# Mutations at the interface between a nanobody and an arginine repressor

The nanobody covered a mixed surface on an arginine repressor from Gammaproteobacteria: a leucine-rich helical face, an acidic loop, and neighboring strands with a proline-containing turn. All structures and binding outcomes described here were predicted by computation, and none was measured.

Target sequence: MDNRDVVSGHRKLALLQLLQQDPDYSINDTLLQQLLAAQGHGVSIAVVRADMAWLEQLSLLSISYLPGCYVAVLRSEGLDVASGISVVPGIARPRPV

Starting nanobody sequence: EVQLVESGGGLVQPGGSLRLSCAASGFIIWDYKMSWVRQAPGKGLEWIGRIPFTGKAKYNPSLKSLVTISRDNSKNTLYLQMNSLRAEDTATYYCARLGATGLGLFYAMDIWGQGTTVTVSS

The two are predicted to dock like this:
């Protein structure tokens, strides 16, 4: 396991947790990029979109497509991972409360 | 210049219907969550509803049966459809853009329109 896998796993968790915190469980890719950067995950929009696609492949979120932006929408499976109820390889576990 | 301009207000009879428009310039409306609020004469602001980035709008439960929020991305315009209007629906109606504050993912109404006035009177 290299540092890129650990960093990617924490970024994916942060993405799901941002969606969990949103009152509509949905955030567009540009805003996700800004919010992730504020949490120390300064990555390109291409990386954000790749994370979204990866998480969608696992049914943790779905993507709605609008002109010029992608919108991530949290699924119940993704909520379980964000809260620590489920564990998925490649995604960091949330810290104990 | 970032701007919201409401239109479509006017005098309407009780039981009537009206569609308000909110034209946005200087930004793309689907990049933001958008909202409608109203203010009756002598009263405080009342939240009508919000349209998220995608999916179904959310509404004030007391108004849910009377209103529908939609947008037309090709016209960069937000709409408020109001049905079965009553005298208590007389108010100035505002659209507002919701900007993320970064504090616990809170949104604030950072850009407002000038309002359009609806008068429901027989």
């Amino acid at each position: 396991m290299d540092n890129r896998d650990v960093v990617s796993g924490h970024r994916k968790l942060a993405l799901l947790q941002l969606l969990q915190q949103d009152p509509d469980y949905s955030i567009n890719d540009t805003l996700l990029q800004q919010l992730l950067a504020a949490q120390g995950h300064g990555v390109s929009i291409a990386v954000v979109r790749a994370d979204m696609a990866w998480l969608e492949q696992l049914s943790l979120l779905s993507i709605s497509y609008l002109p010029g932006c992608y919108v991530a929408v949290l699924r119940s499976e993704g909520l379980d991972v964000a809260s620590g109820i489920s564990v998925v390889p490649g995604i960091a576990r949330p810290r104990p409360v | 210049e970032v701007q919201l301009v409401e239109s479509g207000g006017g005098l309407v009879q009780p039981g009537g219907s009206l569609r308000l428009s909110c034209a946005a310039s200087g930004f793309i409306i689907w990049d933001y969550k958008m909202s409608w609020v109203r203010q009756a004469p002598g009263k405080g602001l009342e939240w009508i509803g919000r349209i998220p980035f995608t999916g179904k709008a959310k509404y004030n439960p007391s108004l849910k049966s009377l209103v529908t929020i939609s947008r037309d991305n090709s016209k960069n315009t937000l709409y408020l459809q109001m049905n079965s209007l009553r005298a208590e629906d007389t108010a100035t109606y505002y659209c507002a853009r919701l900007g993320a504050t970064g504090l616990g993912l809170f949104y604030a109404m950072d850009i407002w329109g000038q309002g359009t006035t609806v008068t429901v009177s027989s």

Numbering ran sequentially along each chain, without an antibody scheme. The target's helical face included L18, L31 and L35, its acidic loop spanned D22 to D24, and its turn lay between L66 and C69. Each candidate was compared with the template, meaning the best design up to that point. All mutations were in the binder.

## A100F+L105Y+M109F

In CDR3, A100 rested on target L31, L105 lay against target L18, Q21, D22, I27 and L35, and M109 had no consistent partner. Predicted affinity stayed about the same, and the template was kept. F100 reached target L35 as well as L31, Y105 retained only L35, and F109 remained unengaged, while binder T54 lost its packing. Gains and losses may have offset each other.

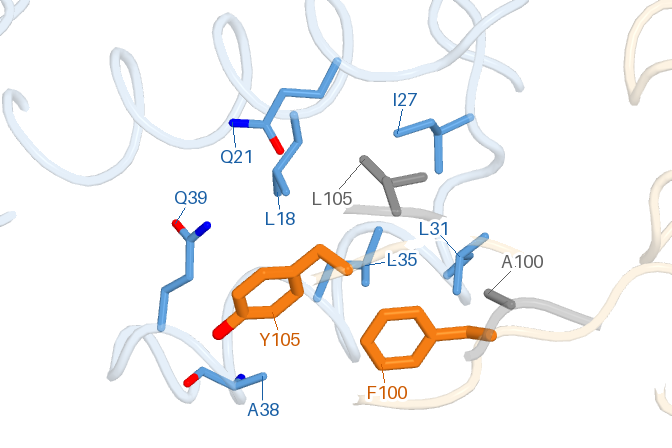
L105Y and A100F are shown near target L18, L31 and L35, with old side chains gray, new ones orange and target residues blue. The close-ups each come from a single predicted structure, whose polar contacts are dashed; the text goes by what most predictions agree on, which may be fewer bonds.

## W30G+T54R+L105Y

W30 in CDR1 lay on target L66 and P67 and hydrogen-bonded to the P67 backbone. T54 in CDR2 touched target S64 and V71, and L105 met the helical face. The combination was predicted to be severely detrimental to binding and was dropped. The candidate could not be placed reliably on the target. Removing the tryptophan ring was a plausible cause, though not separable here from the other mutations.

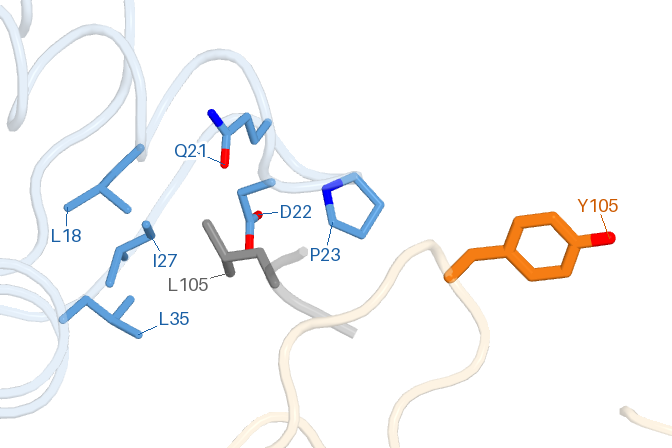
L105Y is shown near target L18, I27 and L35, with the variant superimposed on the template's pose.

## K33F+P52V+L105V

Binder K33 formed salt bridges with target D22 and D24, P52 rested against D24, and L105 reached from that loop to the helical face. The computed outcome pointed to a large loss of affinity, leaving the template in place. No dependable binding geometry emerged. Phenylalanine cannot pair with carboxylates as lysine does, which may have contributed alongside the valine substitutions.

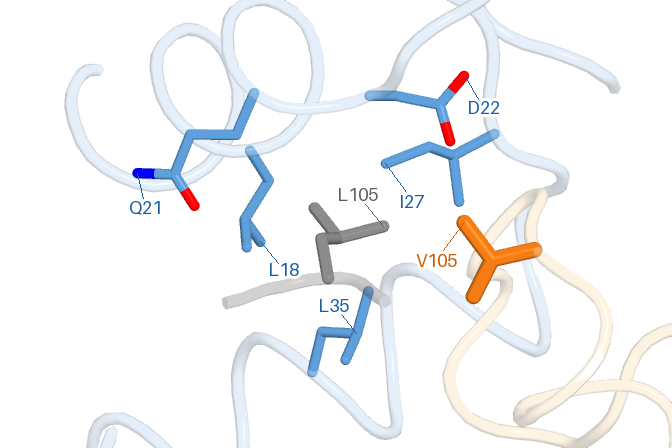
L105V is shown near target L18, I27 and L35, with the variant overlaid on the template's pose.

## D31F

D31 in CDR1 engaged the target through a hydrogen bond from its backbone to N28. The modeled grip of the D31F variant tightened greatly, and it became the template. F31 preserved that bond and added packing against target G68 and C69. The ring probably supplied a broad nonpolar surface for the turn, where a short, charged aspartate would have been costly to bury.

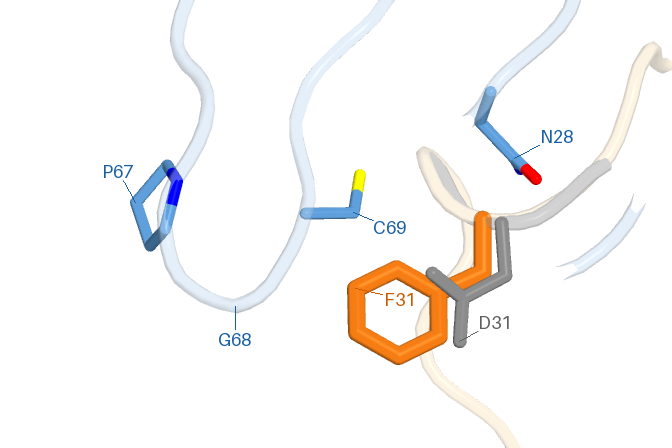
D31F is shown with target N28, P67, G68 and C69.

## P52G+L105Q

Binder P52 leaned on target D24, while L105 spread across L18, Q21, D22, I27 and L35. This form of the binder was predicted to hold the target more tightly, and both mutations were carried forward. G52 only grazed D24 and Q105 kept only L18, but binder K58 gained a hydrogen bond to the backbone of target P23. Reduced packing did not explain the gain. Glycine may have let CDR2 settle differently, although neither mutation was tested alone.

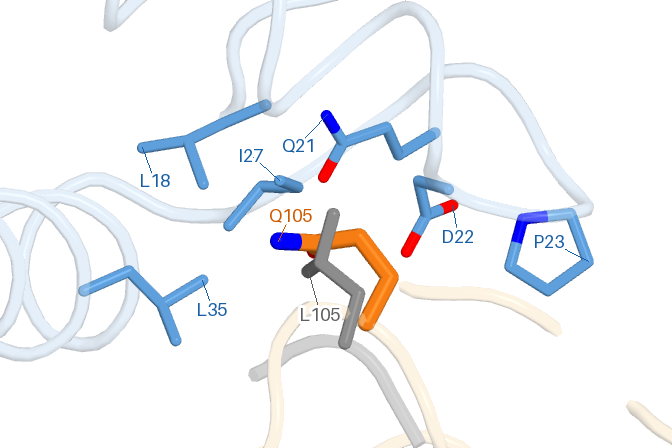
L105Q is shown with target L18, Q21, D22, I27 and L35.

## K33Q+Q105V

Binder K33 paired with target D22 and D24, and Q105 touched target L18. With these mutations, the nanobody was expected to bind far less strongly, so neither was kept. Q33 offered only a hydrogen bond to D22, and V105 had no stable contact. Binder K58 gained packing on D24, while T54 left target V71. Loss of positive charge beside the acidic loop was a likely contributor.

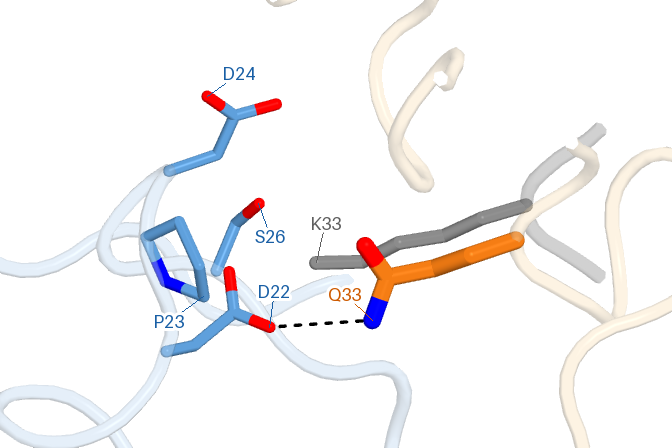
K33Q is shown with target D22, P23, D24 and S26.

## F53K+Q105W

F53 in CDR2 sat among target S26, I27, N28, L31 and V71, while Q105 met L18. Predicted affinity fell sharply, and the template stood. The resulting pose was too uncertain to assign contacts. Lysine would have brought a charge into a largely nonpolar patch, and the bulky tryptophan may also have fitted poorly.

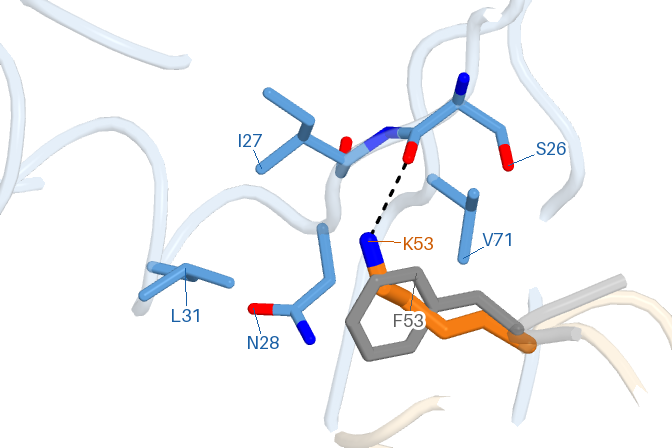
F53K is shown with target I27, N28, L31 and V71.

## R50H+A100T+Q105L

R50 in CDR2 touched target P23 and formed a salt bridge with D24; A100 met target L31, and Q105 met L18. The set was computed to be beneficial for binding and entered the template. H50 packed against and hydrogen-bonded to D24, T100 kept L31, and the restored L105 covered Q21, D22, I27 and L35. Binder Y107 lost its contact with target P23. Leucine's wider packing may have helped, but the gain belonged to the set as a whole.

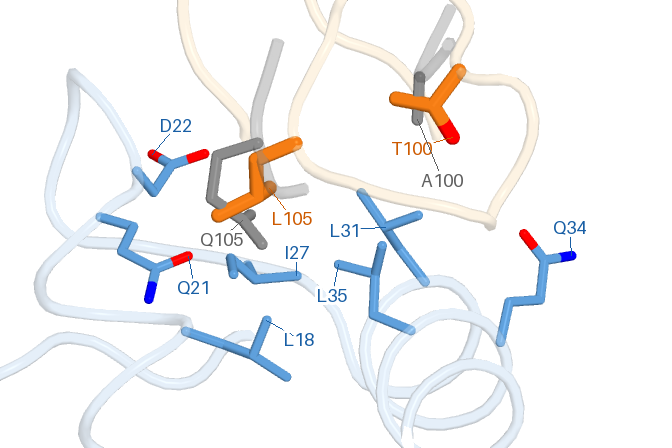
Q105L and A100T are shown with target Q21, I27, L31 and L35.

## F53L+Y107A

Binder F53 contacted target I27, N28, L31 and V71, while Y107 in CDR3 hydrogen-bonded to D22 and lay on L31. The prediction indicated a large loss of affinity, and the pair was set aside. L53 retained only I27 and V71, A107 disengaged, and the pose moved. Although binder K33 gained packing on D24, T54, T100 and L105 lost target V71, L31 and Q21, respectively. One or both rings had probably braced the wider interface.

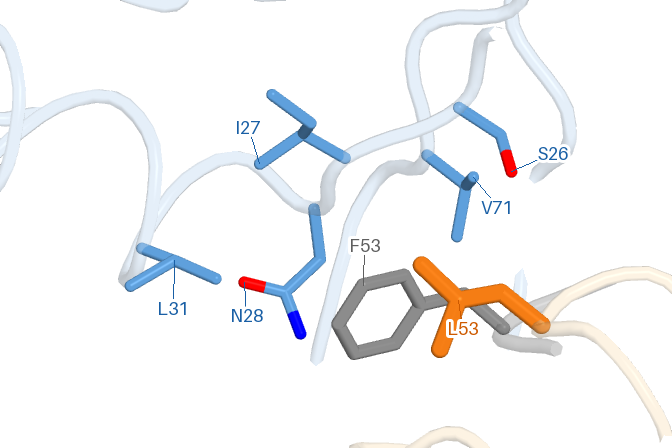
F53L is shown with target I27, N28, L31 and V71.

## F31D+G52N

Binder F31 covered target G68 and C69, whereas G52 scarcely reached D24. The predicted grip loosened, and the template was retained. D31 kept the backbone bond to target N28 but gave up the turn, while N52 packed against D24. This agreed with the isolated effect of D31F, leaving the asparagine's contribution uncertain.

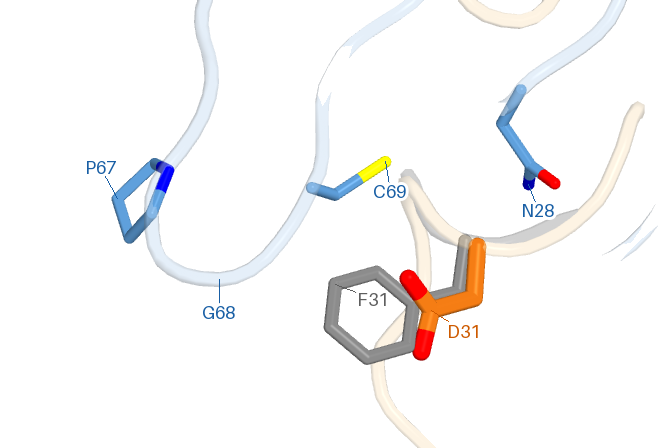
F31D is shown with target N28, P67, G68 and C69.

## W30G

Binder W30 lay across target L66 and P67 and donated a hydrogen bond to the P67 backbone. The W30G form was modeled as holding the target far less tightly and was discarded. G30 merely brushed L66. This single mutation isolated the importance of the tryptophan, probably through its combined packing and hydrogen bonding, although glycine may also have made CDR1 more flexible.

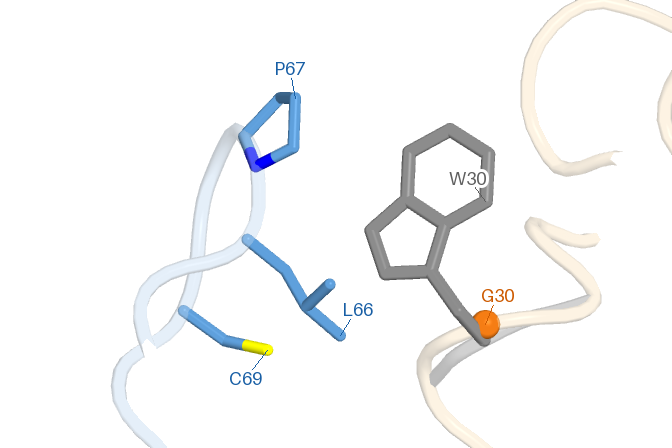
W30G is shown with target L66, P67 and C69.

## G52D+T100V+L103D

Binder G52 lay at the edge of target D24, T100 touched L31, and L103 in CDR3 skimmed L35 and A38. So mutated, the nanobody was expected to bind about as strongly, and the template did not change. D52 packed against D24 and hydrogen-bonded to target S26, whose backbone also gained a bond from binder K33. V100 kept L31, and D103 met A38. The added bonds may have balanced repulsion between D52 and target D24.

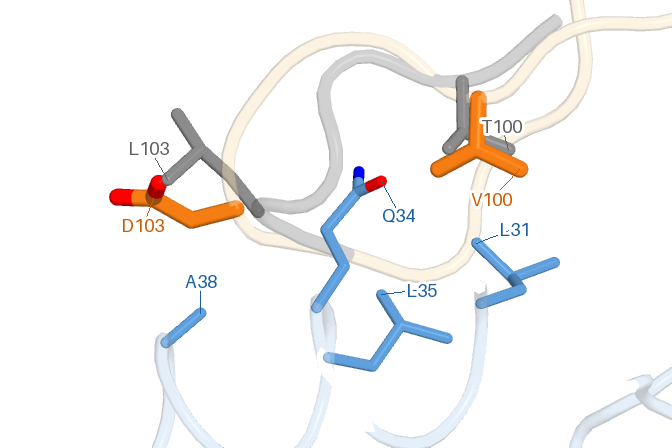
T100V and L103D are shown with target L31, Q34, L35 and A38.

## F31T+F53W

Binder F31 rested on target G68 and C69, and F53 occupied the patch around I27 and V71. Predicted affinity went down, and the candidate was not adopted. T31 kept C69 and the backbone bond to N28 but lost G68. W53 retained the phenylalanine's partners and added target S26. Thinner coverage of the turn or crowding by the larger ring could have accounted for the decline.

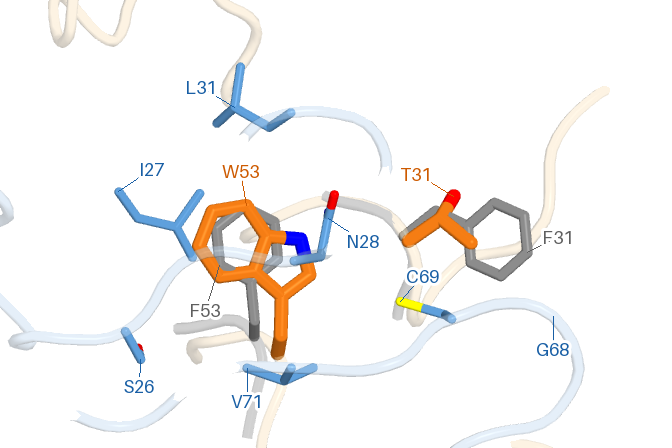
F53W and F31T are shown with target S26, I27, G68, C69 and V71.

## F31H+H50R+L105Y

Binder F31 covered the turn, H50 hydrogen-bonded to target D24, and L105 contacted Q21, D22, I27 and L35. These mutations were predicted to be detrimental and were not retained. H31 lost target G68 but bonded to the P67 backbone, R50 formed a salt bridge with D24, and Y105 kept only Q21. Binder Y107 regained target P23. The new interactions apparently failed to compensate for the lost packing.

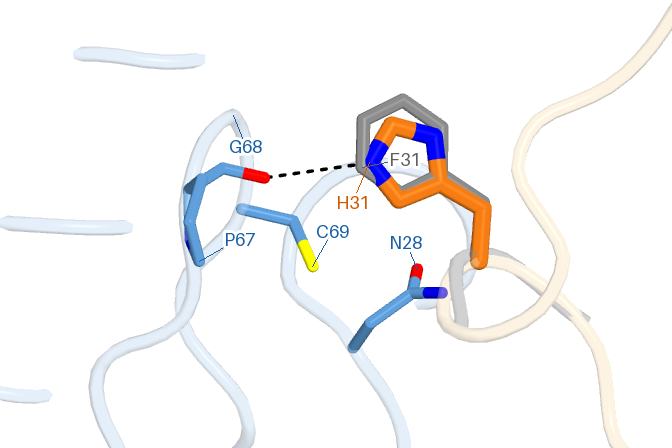
F31H is shown with target N28, P67, G68 and C69.

## F53Y+G104A+Y107D

Binder F53 and Y107 both touched target L31, Y107 also bonded to D22, and G104 grazed L35. The computation suggested a loss of affinity, so the template remained. Y53 gained target S26 but lost L31, and neither A104 nor D107 held a contact. Binder K33 and T101 made new contacts in or near the acidic loop, while T54, T100 and L105 lost packing. Replacing a ring with a negative charge near target D22 was plausibly part of the cost.

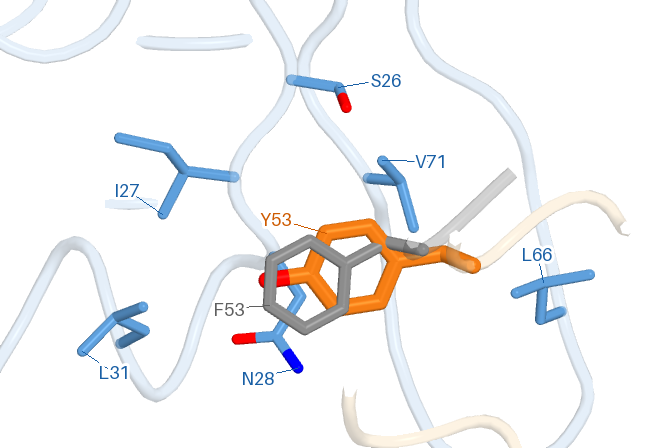
F53Y is shown with target S26, I27, N28, L31 and V71.

## H50Y+G52N+F53W

Within CDR2, H50 bonded to target D24, G52 lightly touched it, and F53 lay on I27, N28, L31 and V71. The modeled grip slackened, and the mutations were left behind. Y50 preserved the histidine's interactions, N52 packed against D24, and W53 added packing and hydrogen bonds to target S26. These contacts did not explain the loss, though enlarging several neighboring residues might have strained the loop.

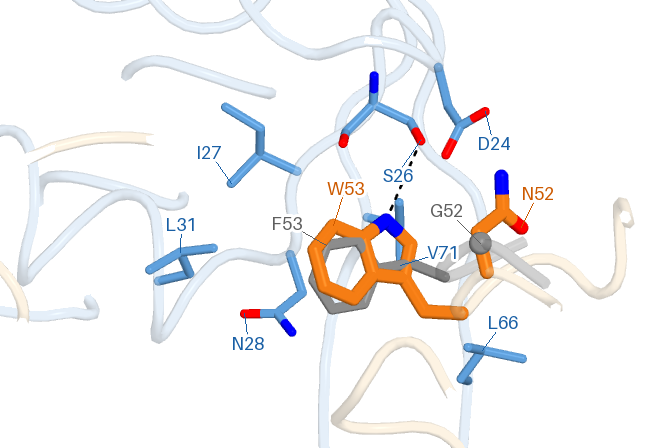
F53W and G52N are shown with target D24, S26, I27 and V71.

## G102E

G102 in CDR3 made only glancing contact with target Q34, L35 and A38. The G102E form was predicted to hold the target about as tightly, and the template was kept. E102 found no lasting partner, while binder Y107 picked up target P23. The glutamate probably faced solvent, where its charge mattered little.

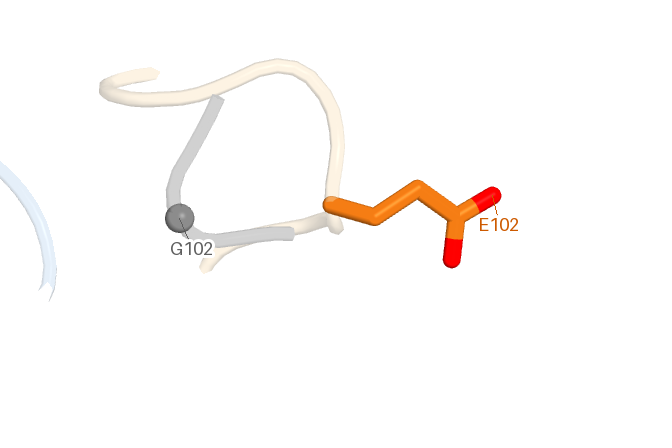
G102E is shown with the template overlaid on the new pose and no target residue near enough to draw.

## The resulting design and the target's preferences

The best design came from the R50H+A100T+Q105L candidate and differed from the start by D31F+R50H+P52G+A100T. Its predicted binding was far stronger than that of the starting nanobody, and its interface was modeled with confidence.

Final nanobody sequence: EVQLVESGGGLVQPGGSLRLSCAASGFIIWFYKMSWVRQAPGKGLEWIGHIGFTGKAKYNPSLKSLVTISRDNSKNTLYLQMNSLRAEDTATYYCARLGTTGLGLFYAMDIWGQGTTVTVSS

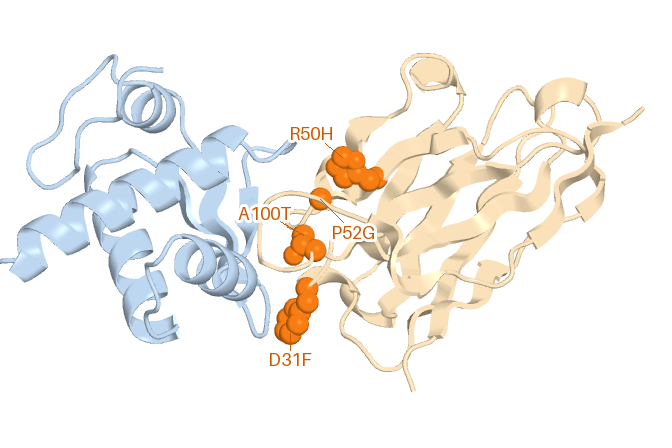
The final complex is shown with the target pale blue, the binder pale orange and side chains that differ from the start as orange spheres.

The predictions most clearly favored large aromatic residues against the target's turn: binder W30 on L66 and P67, and F31 on G68 and C69. Each was supported by a single mutation. Evidence from combined mutations favored F53 on the patch formed by target I27, L31 and V71, and Y107 between target L31 and D22. Every candidate replacing either had lower predicted affinity, even when position 53 remained aromatic.

At the acidic loop, the favored design placed positive K33 and K58 beside the target's carboxylates, with hydrogen-bonding H50 and small G52 nearby, although K58 was never varied and the others were never changed alone. Leucine gave the broadest packing at binder position 105 without proving essential, and positions 100, 102, 103 and 109 appeared tolerant of the substitutions tried. Overall, the predictions favored nonpolar packing around a charge-matched acidic loop. They argued against removing the rings at binder positions 30 and 31 and, less directly, against neutralizing K33 or placing a charge at position 53 or 107.